Engineer: The target is an AraC-type DNA-binding domain-containing protein from Pseudomonas.

Target sequence: MDIAMTQVPQYPCSICKTMDGIKQQTAVSGGLTLWRERLAKQLILEKLGENIEVSELARACALSRSYFSRAFKRSTGLSPQEWIRCQRIARAKCLIQHTDMTLTQISHECGFCDQSHFSHIFSRTEGINPFTWRGHALKNTDNSKVFAASGF

Starting nanobody, numbered sequentially along the chain: DVQLVESGGGLVQPGGSLRLSCAASGFTFSTAVLGWFRQAPGKEREFIGAIAISVGLTYYEVSEKGRFTISRDNSKNTLYLQMNSLRPEDTAVYYCAAPRMRESDRGFHYWGQGTLVTVSS

Modelled complex:
């Protein structure tokens, strides 16, 4: 069991936020029903470290691939592949912050085909490469007392 | 040719347990999505939860809070609903259902005949 996965934030990454057109807690017209949306998201999160086929997600929802993709985007604001990418990056950030794993280990744990691909996607998502981000995360860990002292 | 046949209903005392079965035929069970519903006297049909058979992942309506468990046996093409800590409010006809395998998210199309569960002292 992967403990880091249970602590991965569910909020979209920075790119996902800018692509998030409509955010609601109820079913969206032309989107997935709430039960299909939750099943799809559960399956994605369970398989983040593996190759995920959009056709498999659609089948698990008893929908055609084309309908599933459109409905998923309507419901979440992101294509299935974009949503998966955001979750993988969120999991990677959690692993960087809470483990001693190398970036190579993290890339494989999060389902990227290699560290080069991971670094590319991470940089597009976060604006800096994961090595530099790790350095900032270590500083942010040291600054956790600052957030508590500021009284949010 | 799609057929869904529920069984296992009956009379049970409050606090008891019951396992319902749904025998399925006429479609590929191993890749299906199936759901459980119930209808109490005088009430609208209520969604209990669903399972994606291929991966065994389940969704439950929040109000059931872990008293009900959906499972399946692929070798028997059978869906189960395990109900624990039963209360008089659980008295209903219980149905299994399957969606149409089409390009439409229209919910569930195929229904069984239902099995009656009565919870009373």
């Amino acid at each position: 069991m992967d403990i880091a996965m249970t602590q991965v934030p569910q909020y979209p990454c920075s790119i996902c936020k800018t692509m998030d057109g409509i955010k609601q807690q109820t079913a969206v017209s032309g989107g997935l029903t709430l039960w299909r949306e939750r099943l799809a998201k559960q399956l994605i999160l369970e398989k983040l470290g593996e190759n995920i086929e959009v056709s498999e997600l659609a089948r698990a929802c008893a929908l055609s691939r084309s309908y599933f993709s459109r409905a998923f985007k309507r419901s979440t604001g992101l294509s299935p592949q974009e949503w998966i990418r955001c979750q993988r990056i969120a999991r990677a950030k959690c692993l960087i912050q809470h483990t001693d794993m190398t970036l190579t280990q993290i890339s494989h744990e999060c389902g990227f085909c290699d560290q080069s691909h991971f670094s590319h996607i991470f940089s597009r998502t976060e604006g800096i490469n994961p090595f530099t981000w790790r350095g900032h995360a270590l500083k942010n860990t040291d600054n956790s007392k600052v957030f508590a002292a500021s009284g949010f | 040719d799609v057929q869904l046949v529920e069984s296992g209903g009956g009379l049970v005392q409050p606090g008891g347990s019951l396992r319902l079965s749904c025998a399925a035929s006429g479609f590929t069970f191993s890749t299906a999505v199936l759901g459980w519903f119930r209808q109490a006297p005088g009430k609208e049909r209520e969604f209990i939860g669903a399972i994606a058979i291929s991966v065994g992942l389940t969704y439950y309506e929040v109000s059931e809070k872990g008293r009900f468990t959906i499972s399946r046996d692929n070798s028997k093409n059978t869906l189960y609903l395990q109900m624990n800590s039963l209360r008089p409010e659980d008295t209903a006809v219980y149905y299994c259902a399957a969606p149409r395998m089409r390009e439409s998210d229209r919910g569930f199309h195929y229904w069984g005949q239902g099995t009656l569960v009565t919870v009373s002292s």

Analyst: All structures and binding effects here are computed predictions, not measurements.

Engineer: What is the expected affinity change for D to I at position 105, in the binder's CDR3 loop?

Analyst: A decrease, so the starting design remains the running best. Binder D105 rests against target Y67, whereas the isoleucine variant cannot be placed reliably. The site may prefer a polar side chain to a branched hydrocarbon.

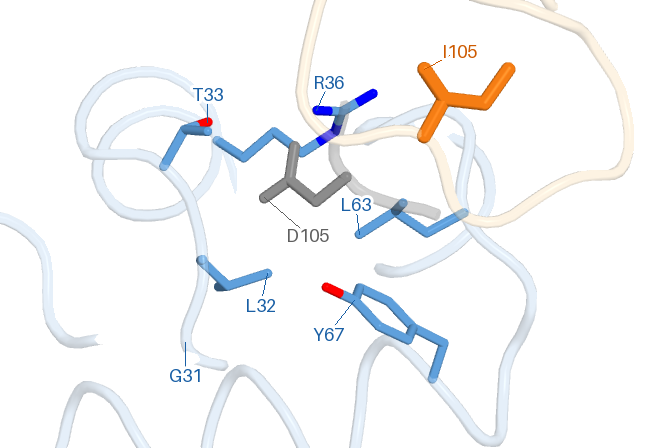
D (gray) to I (orange) at position 105, overlaid on the earlier pose, with target residues including R36 and Y67 in blue. Dashes in these pictures mark polar contacts in a single prediction; the text goes by what most predictions agree on, which may be fewer bonds.

Engineer: Is the variant with A to S at position 52 and M to F at position 101 a poorer binder than the running best?

Analyst: No, it is predicted to bind better, and both substitutions carry forward. In CDR2, S52 keeps alanine's packing against target A60 and adds a hydrogen bond to its backbone. In CDR3, residue 101 only grazes target A62 either way. The new hydroxyl is a plausible cause, though neither substitution is isolated.

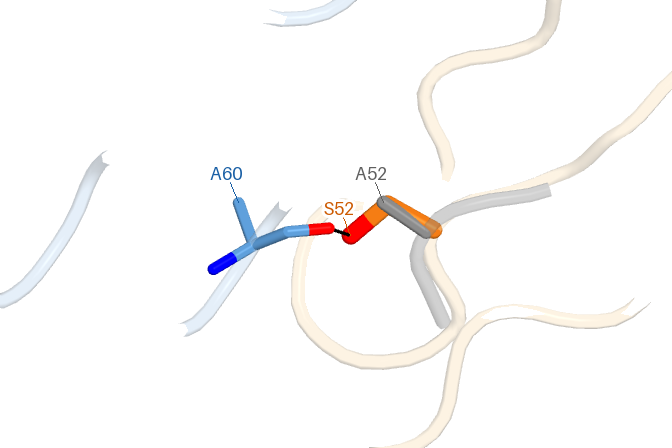
A to S at position 52, beside target A60.

Engineer: Do P to E at position 99 and F to G at position 108, both in CDR3, make the binder stickier?

Analyst: No, about equally sticky in the predictions, so neither is kept. Glycine gives up the ring's contact with target W35. However, where proline only brushes the target, E99 packs against T33 and W35, hydrogen bonds to T33 and forms a salt bridge with R36. Binder F37, A97 and H109 also reach W35, so gains may offset the loss.

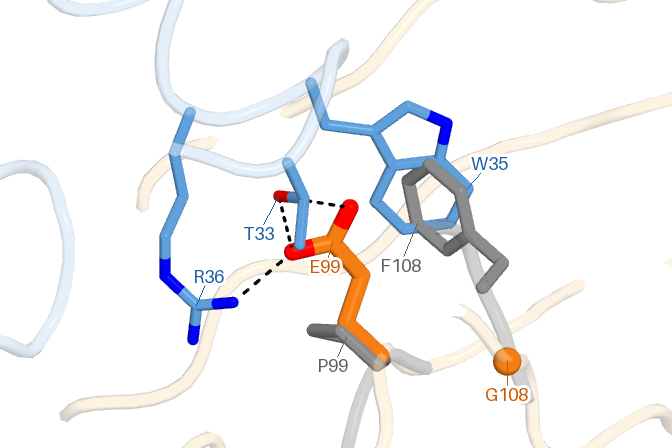
P to E at position 99 and F to G at position 108, with the old binder overlaid on the new pose, near target T33, W35 and R36.

Engineer: Give a verdict on E to V at position 103: tighter, looser, or the same?

Analyst: Looser, as modelled, and it is dropped. E103 in CDR3 hydrogen bonds to target S64 and lies against Y67. Valine, shorter and without a polar side chain, holds neither contact, which probably explains the decline.

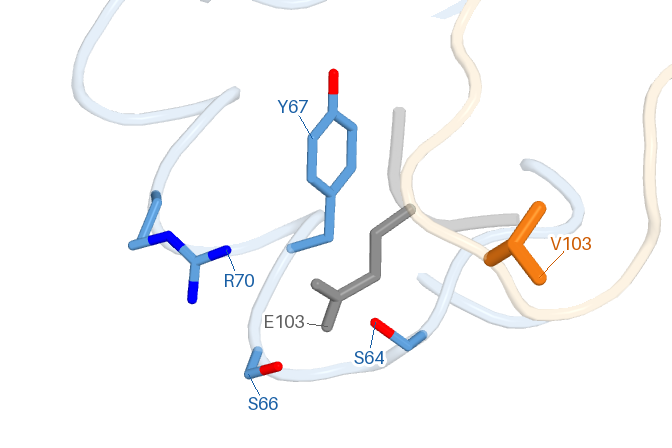
E to V at position 103, with target S64, S66, Y67 and R70.

Engineer: How do V to L at position 33, D to N at position 105 and F to Y at position 108 change affinity?

Analyst: They are predicted to lower it sharply, and none is kept. Beforehand, V33 in CDR1 nestles against target W35, C61 and A62, binder F108 also meets W35, and D105 skims target R36 and L63. The variant has no dependable pose. Larger side chains might crowd W35, but the blame cannot be apportioned.

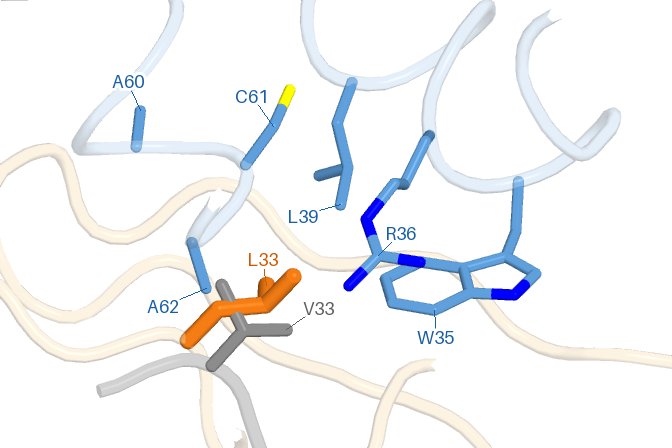
V to L at position 33, with target residues including W35, C61 and A62.

Engineer: What affinity change is expected from R to G at position 102?

Analyst: An increase, making this the running best. The arginine in CDR3 has no lasting target contact. With glycine, the binder shifts and residue 102 hydrogen bonds, backbone to backbone, with target A62 and S64. Removing a bulky side chain may let the main chains approach.

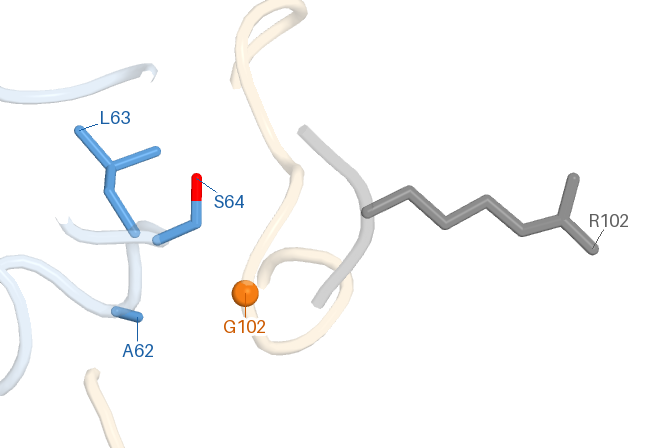
R to G at position 102, with the old binder overlaid on the new pose, beside target A62, L63 and S64.

Engineer: Do S to A at position 54, L to F at position 57 and S to E at position 104 give a poorer binder?

Analyst: No, a computed equivalent, so the running best stands. In CDR2, F57 adds target L39 to leucine's contacts with Q42, L43 and E46, while residue 54 stays marginal. E104 reaches target Y67, and framework E61 pairs with target R38. Perhaps losses cancel these gains: binder V33 leaves target C61, and G102 loses its bond to target A62.

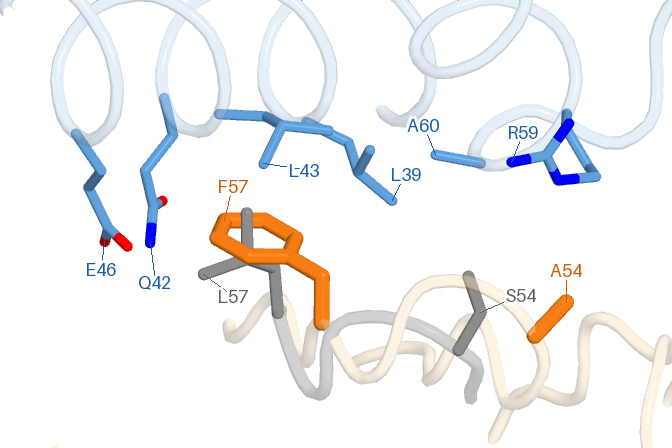
L to F at position 57 and S to A at position 54, with target residues including L39, Q42, L43 and R59.

Engineer: Is the binder stickier with T to Y at position 31, G to H at position 102 and D to W at position 105?

Analyst: No, far less sticky by prediction, and all are discarded. In the running best, T31 in CDR1 brushes target R59, G102 bonds to the target backbone, and D105 meets target Y67. All three side chains grow, so crowding is plausible, but no trustworthy pose shows where.

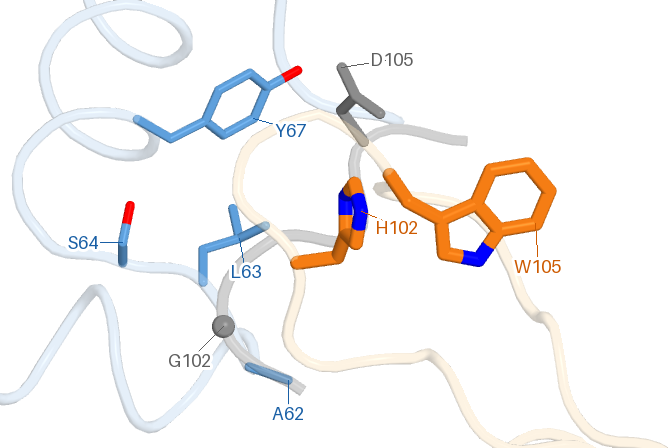
D to W at position 105 and G to H at position 102, overlaid on the earlier pose, near target A62, L63, S64 and Y67.

Engineer: Tighter, looser, or the same for L to Q at position 57, Y to F at position 59 and F to V at position 108?

Analyst: Much looser, as computed, so none stays. Q57 gains target L39 and a hydrogen bond to E46 but leaves L43. Binder residues 59 and 108 both lose target W35, and in the shifted pose V55 also leaves L43. One new hydrogen bond seemingly cannot repay so much lost hydrophobic packing.

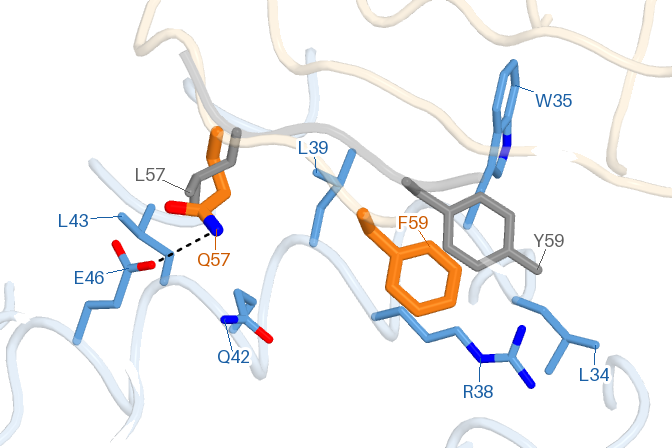
L to Q at position 57 and Y to F at position 59, with target residues including W35, L43 and E46.

Engineer: How does R to E at position 100 change affinity?

Analyst: It is predicted to leave it about unchanged, and is not adopted. This CDR3 arginine only grazes target A62, and glutamate finds no stable partner. The binder shifts, losing V55's contact with target L43 and G102's bond to A62. The contacts do not explain why that costs so little.

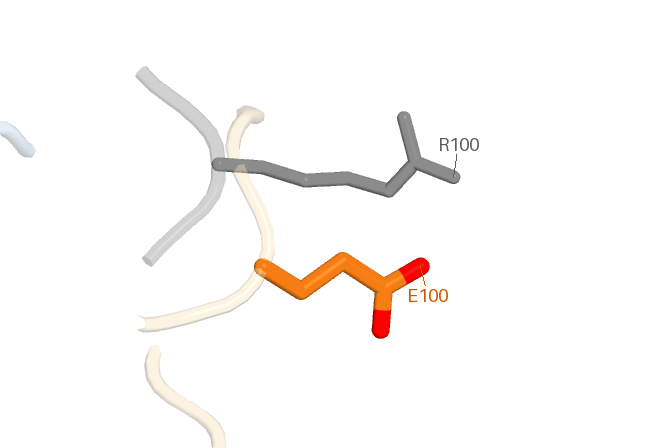
R to E at position 100, with no target residue close enough to draw.

Engineer: What is the expected affinity change for G to S at position 102 with S to E at position 104?

Analyst: None to speak of, so neither carries forward. The pose moves, and S102 lacks glycine's bonds to target A62 and S64, while E104 gains packing against target Y67. Either that compensates, or those bonds matter less than shedding the original arginine.

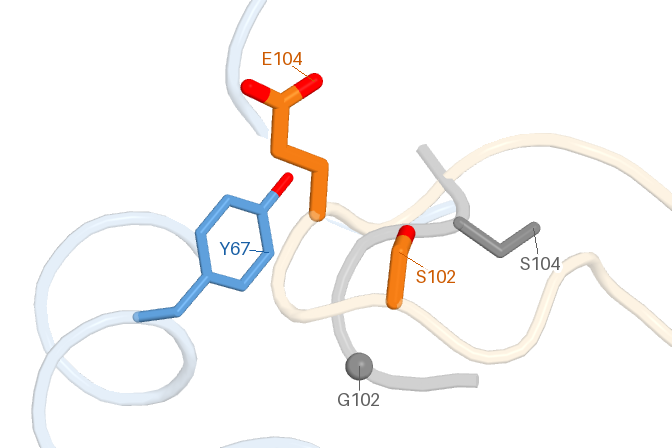
G to S at position 102 and S to E at position 104, with the old binder overlaid on the new pose, near target Y67.

Engineer: Is the variant with S to A at position 54, L to F at position 57 and P to A at position 99 a poorer binder?

Analyst: No, it is modelled as a better one and becomes the running best. A99 packs against target W35, which proline does not, F57 adds target L39, and A54 skims target R59. The binder resettles, gaining E61's salt bridge to target R38 while V33, A50 and V55 each lose some packing. The same CDR2 pair gives no gain alongside E104, which points toward A99, though perhaps only in this combination.

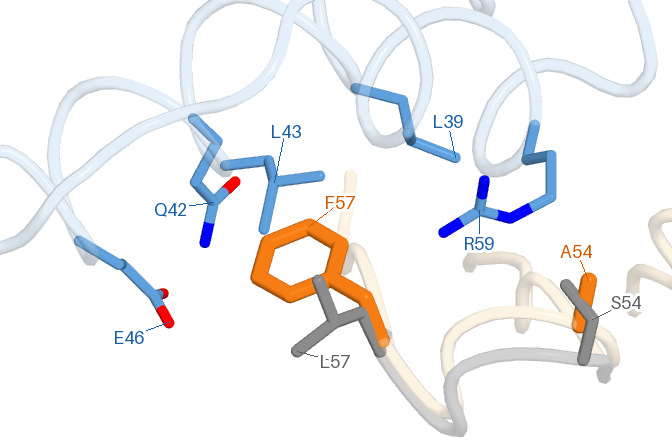
L to F at position 57 and S to A at position 54, with the old binder overlaid on the new pose, near target L39, Q42, L43, E46 and R59.

Engineer: On this background, does R to E at position 100 make the binder stickier?

Analyst: Yes, predicted stickier, and it is kept. E100 itself only brushes target R36 and A62, but the pose adjusts. Binder G102 and E103 gain hydrogen bonds to target S64 and D105 reaches target L32, while E103 and R106 lose backbone bonds to R36. Reversing the charge near R36 may help, but the earlier neutral result suggests that any benefit depends on the surrounding residues.

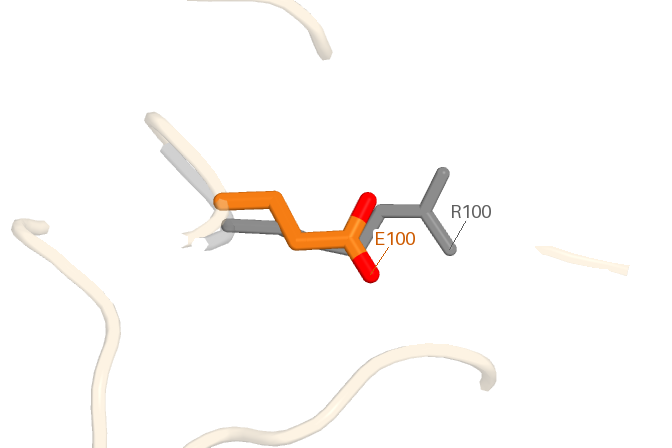
R to E at position 100, with no target residue within drawing range.

Engineer: What is the verdict on A to W at position 99?

Analyst: Far looser in the predictions, so alanine stays. Tryptophan trades target W35 for R59, A62 and L63, even bonding to the A62 backbone. Meanwhile binder V33 loses target W35 and C61, and S52 loses its bond to target A60. The large ring appears to push the binder off more valuable contacts.

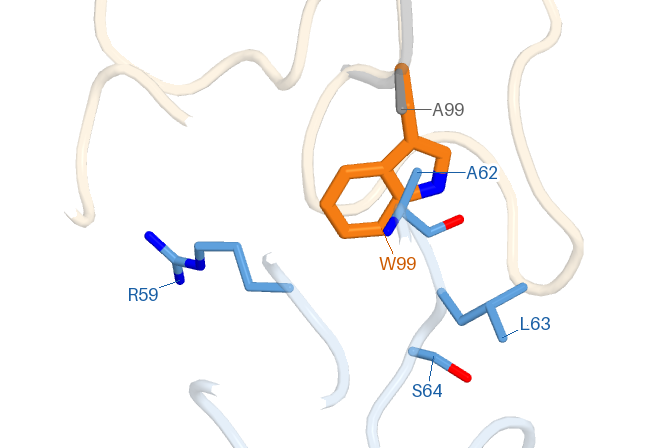
A to W at position 99, with the old binder overlaid on the new pose, beside target R59, A62, L63 and S64.

Engineer: How does S to E at position 104, alone, change affinity?

Analyst: Computed affinity stays about level, and serine remains. Both residues lie against target Y67, so the extra length and charge apparently add little.

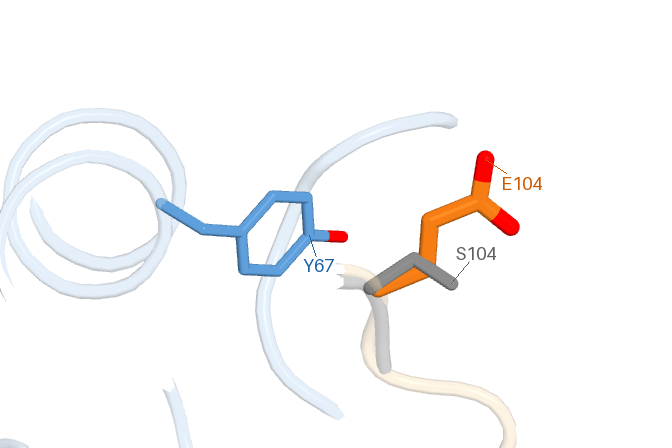
S to E at position 104, beside target Y67.

Engineer: What change in affinity is expected for T to I at position 58?

Analyst: Nothing appreciable, so threonine stays. Either side chain at this CDR2 position makes only glancing contact with target Q42, probably leaving little surface for a more hydrophobic residue to bury.

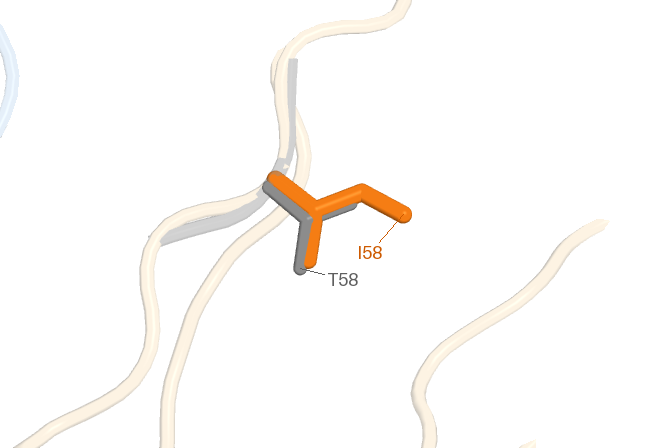
T to I at position 58, with no target residue near enough to show.

Engineer: Do V to K at position 55 and E to Y at position 100 make a poorer binder?

Analyst: Yes, a far poorer one by prediction, and both are dropped. V55 in CDR2 sits against target A60, and E100 skims target R36 and A62. The variant has no reliable placement. Lysine may be ill suited to a nonpolar contact near target R59, but losing E100 could also contribute.

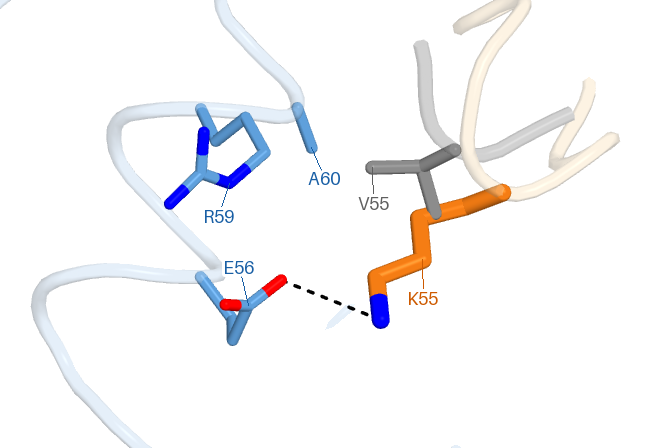
V to K at position 55, with target E56, R59 and A60.

Engineer: Does F to L at position 108 make the binder stickier?

Analyst: No, less sticky as modelled, so phenylalanine stays. Its ring meets target W35, while leucine keeps no consistent contact. Uncompensated loss of that packing is the likely cause, since the tolerated glycine variant has other residues covering W35.

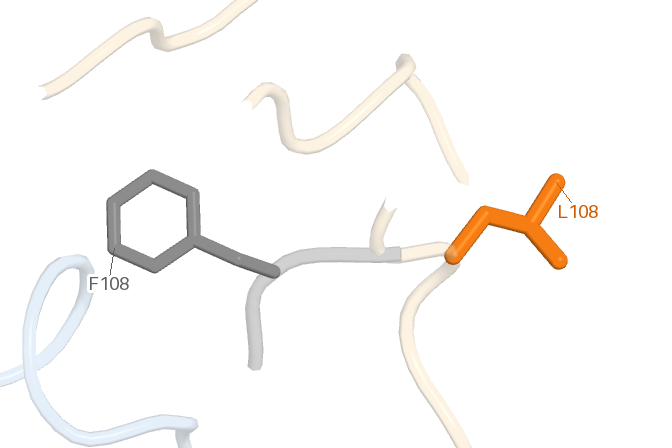
F to L at position 108, with the old binder overlaid on the new pose and no target residue close enough to draw.

Engineer: Which design is best overall?

Analyst: The one carrying S52, A54, F57, A99, E100, F101 and G102. It is predicted to bind far better than the start, with a confidently modelled interface.

Final sequence: DVQLVESGGGLVQPGGSLRLSCAASGFTFSTAVLGWFRQAPGKEREFIGAISIAVGFTYYEVSEKGRFTISRDNSKNTLYLQMNSLRPEDTAVYYCAAAEFGESDRGFHYWGQGTLVTVSS

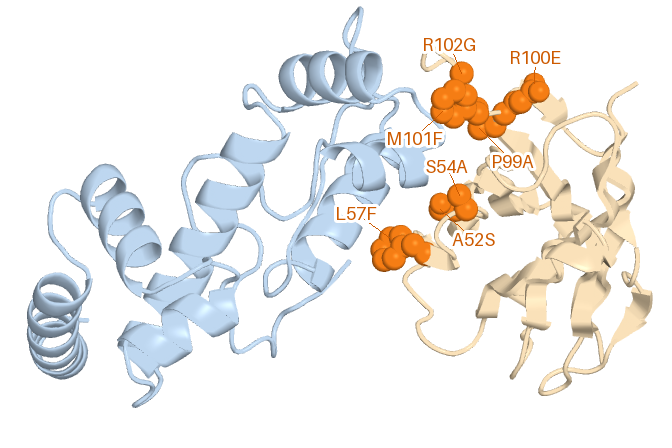
The whole final complex, with the target pale blue, the binder pale orange and side chains that differ from the start as orange spheres.

Engineer: What does this target want from a binder?

Analyst: The predictions favor hydrophobic cover for target W35, supplied by binder V33, framework F47, a small A99 and an aromatic F108. Along the same target helix, binder F57 and Y59 lay rings across L39 and Q42, while acidic E61 pairs with target R38. Target A60 suits compact partners: a hydroxyl at binder position 52 and nonpolar V55.

In CDR3, they favor F101 against target A62 through S64, a small residue at 102 that lets the backbones meet, and E103 hydrogen bonding to S64. Binder D105 ends up packing against target Y67, hydrogen bonding to T33 and forming a salt bridge with R36. Glutamate at 100 helps in the final setting, while positions 58 and 104 tolerate the substitutions tried.

They argue against uncovering W35, putting a bulky ring at 99, or replacing the acids at 103 and 105 with hydrophobic residues. Larger residues at 33 and 102 and lysine at 55 are also suspect, although those losses come only alongside other substitutions.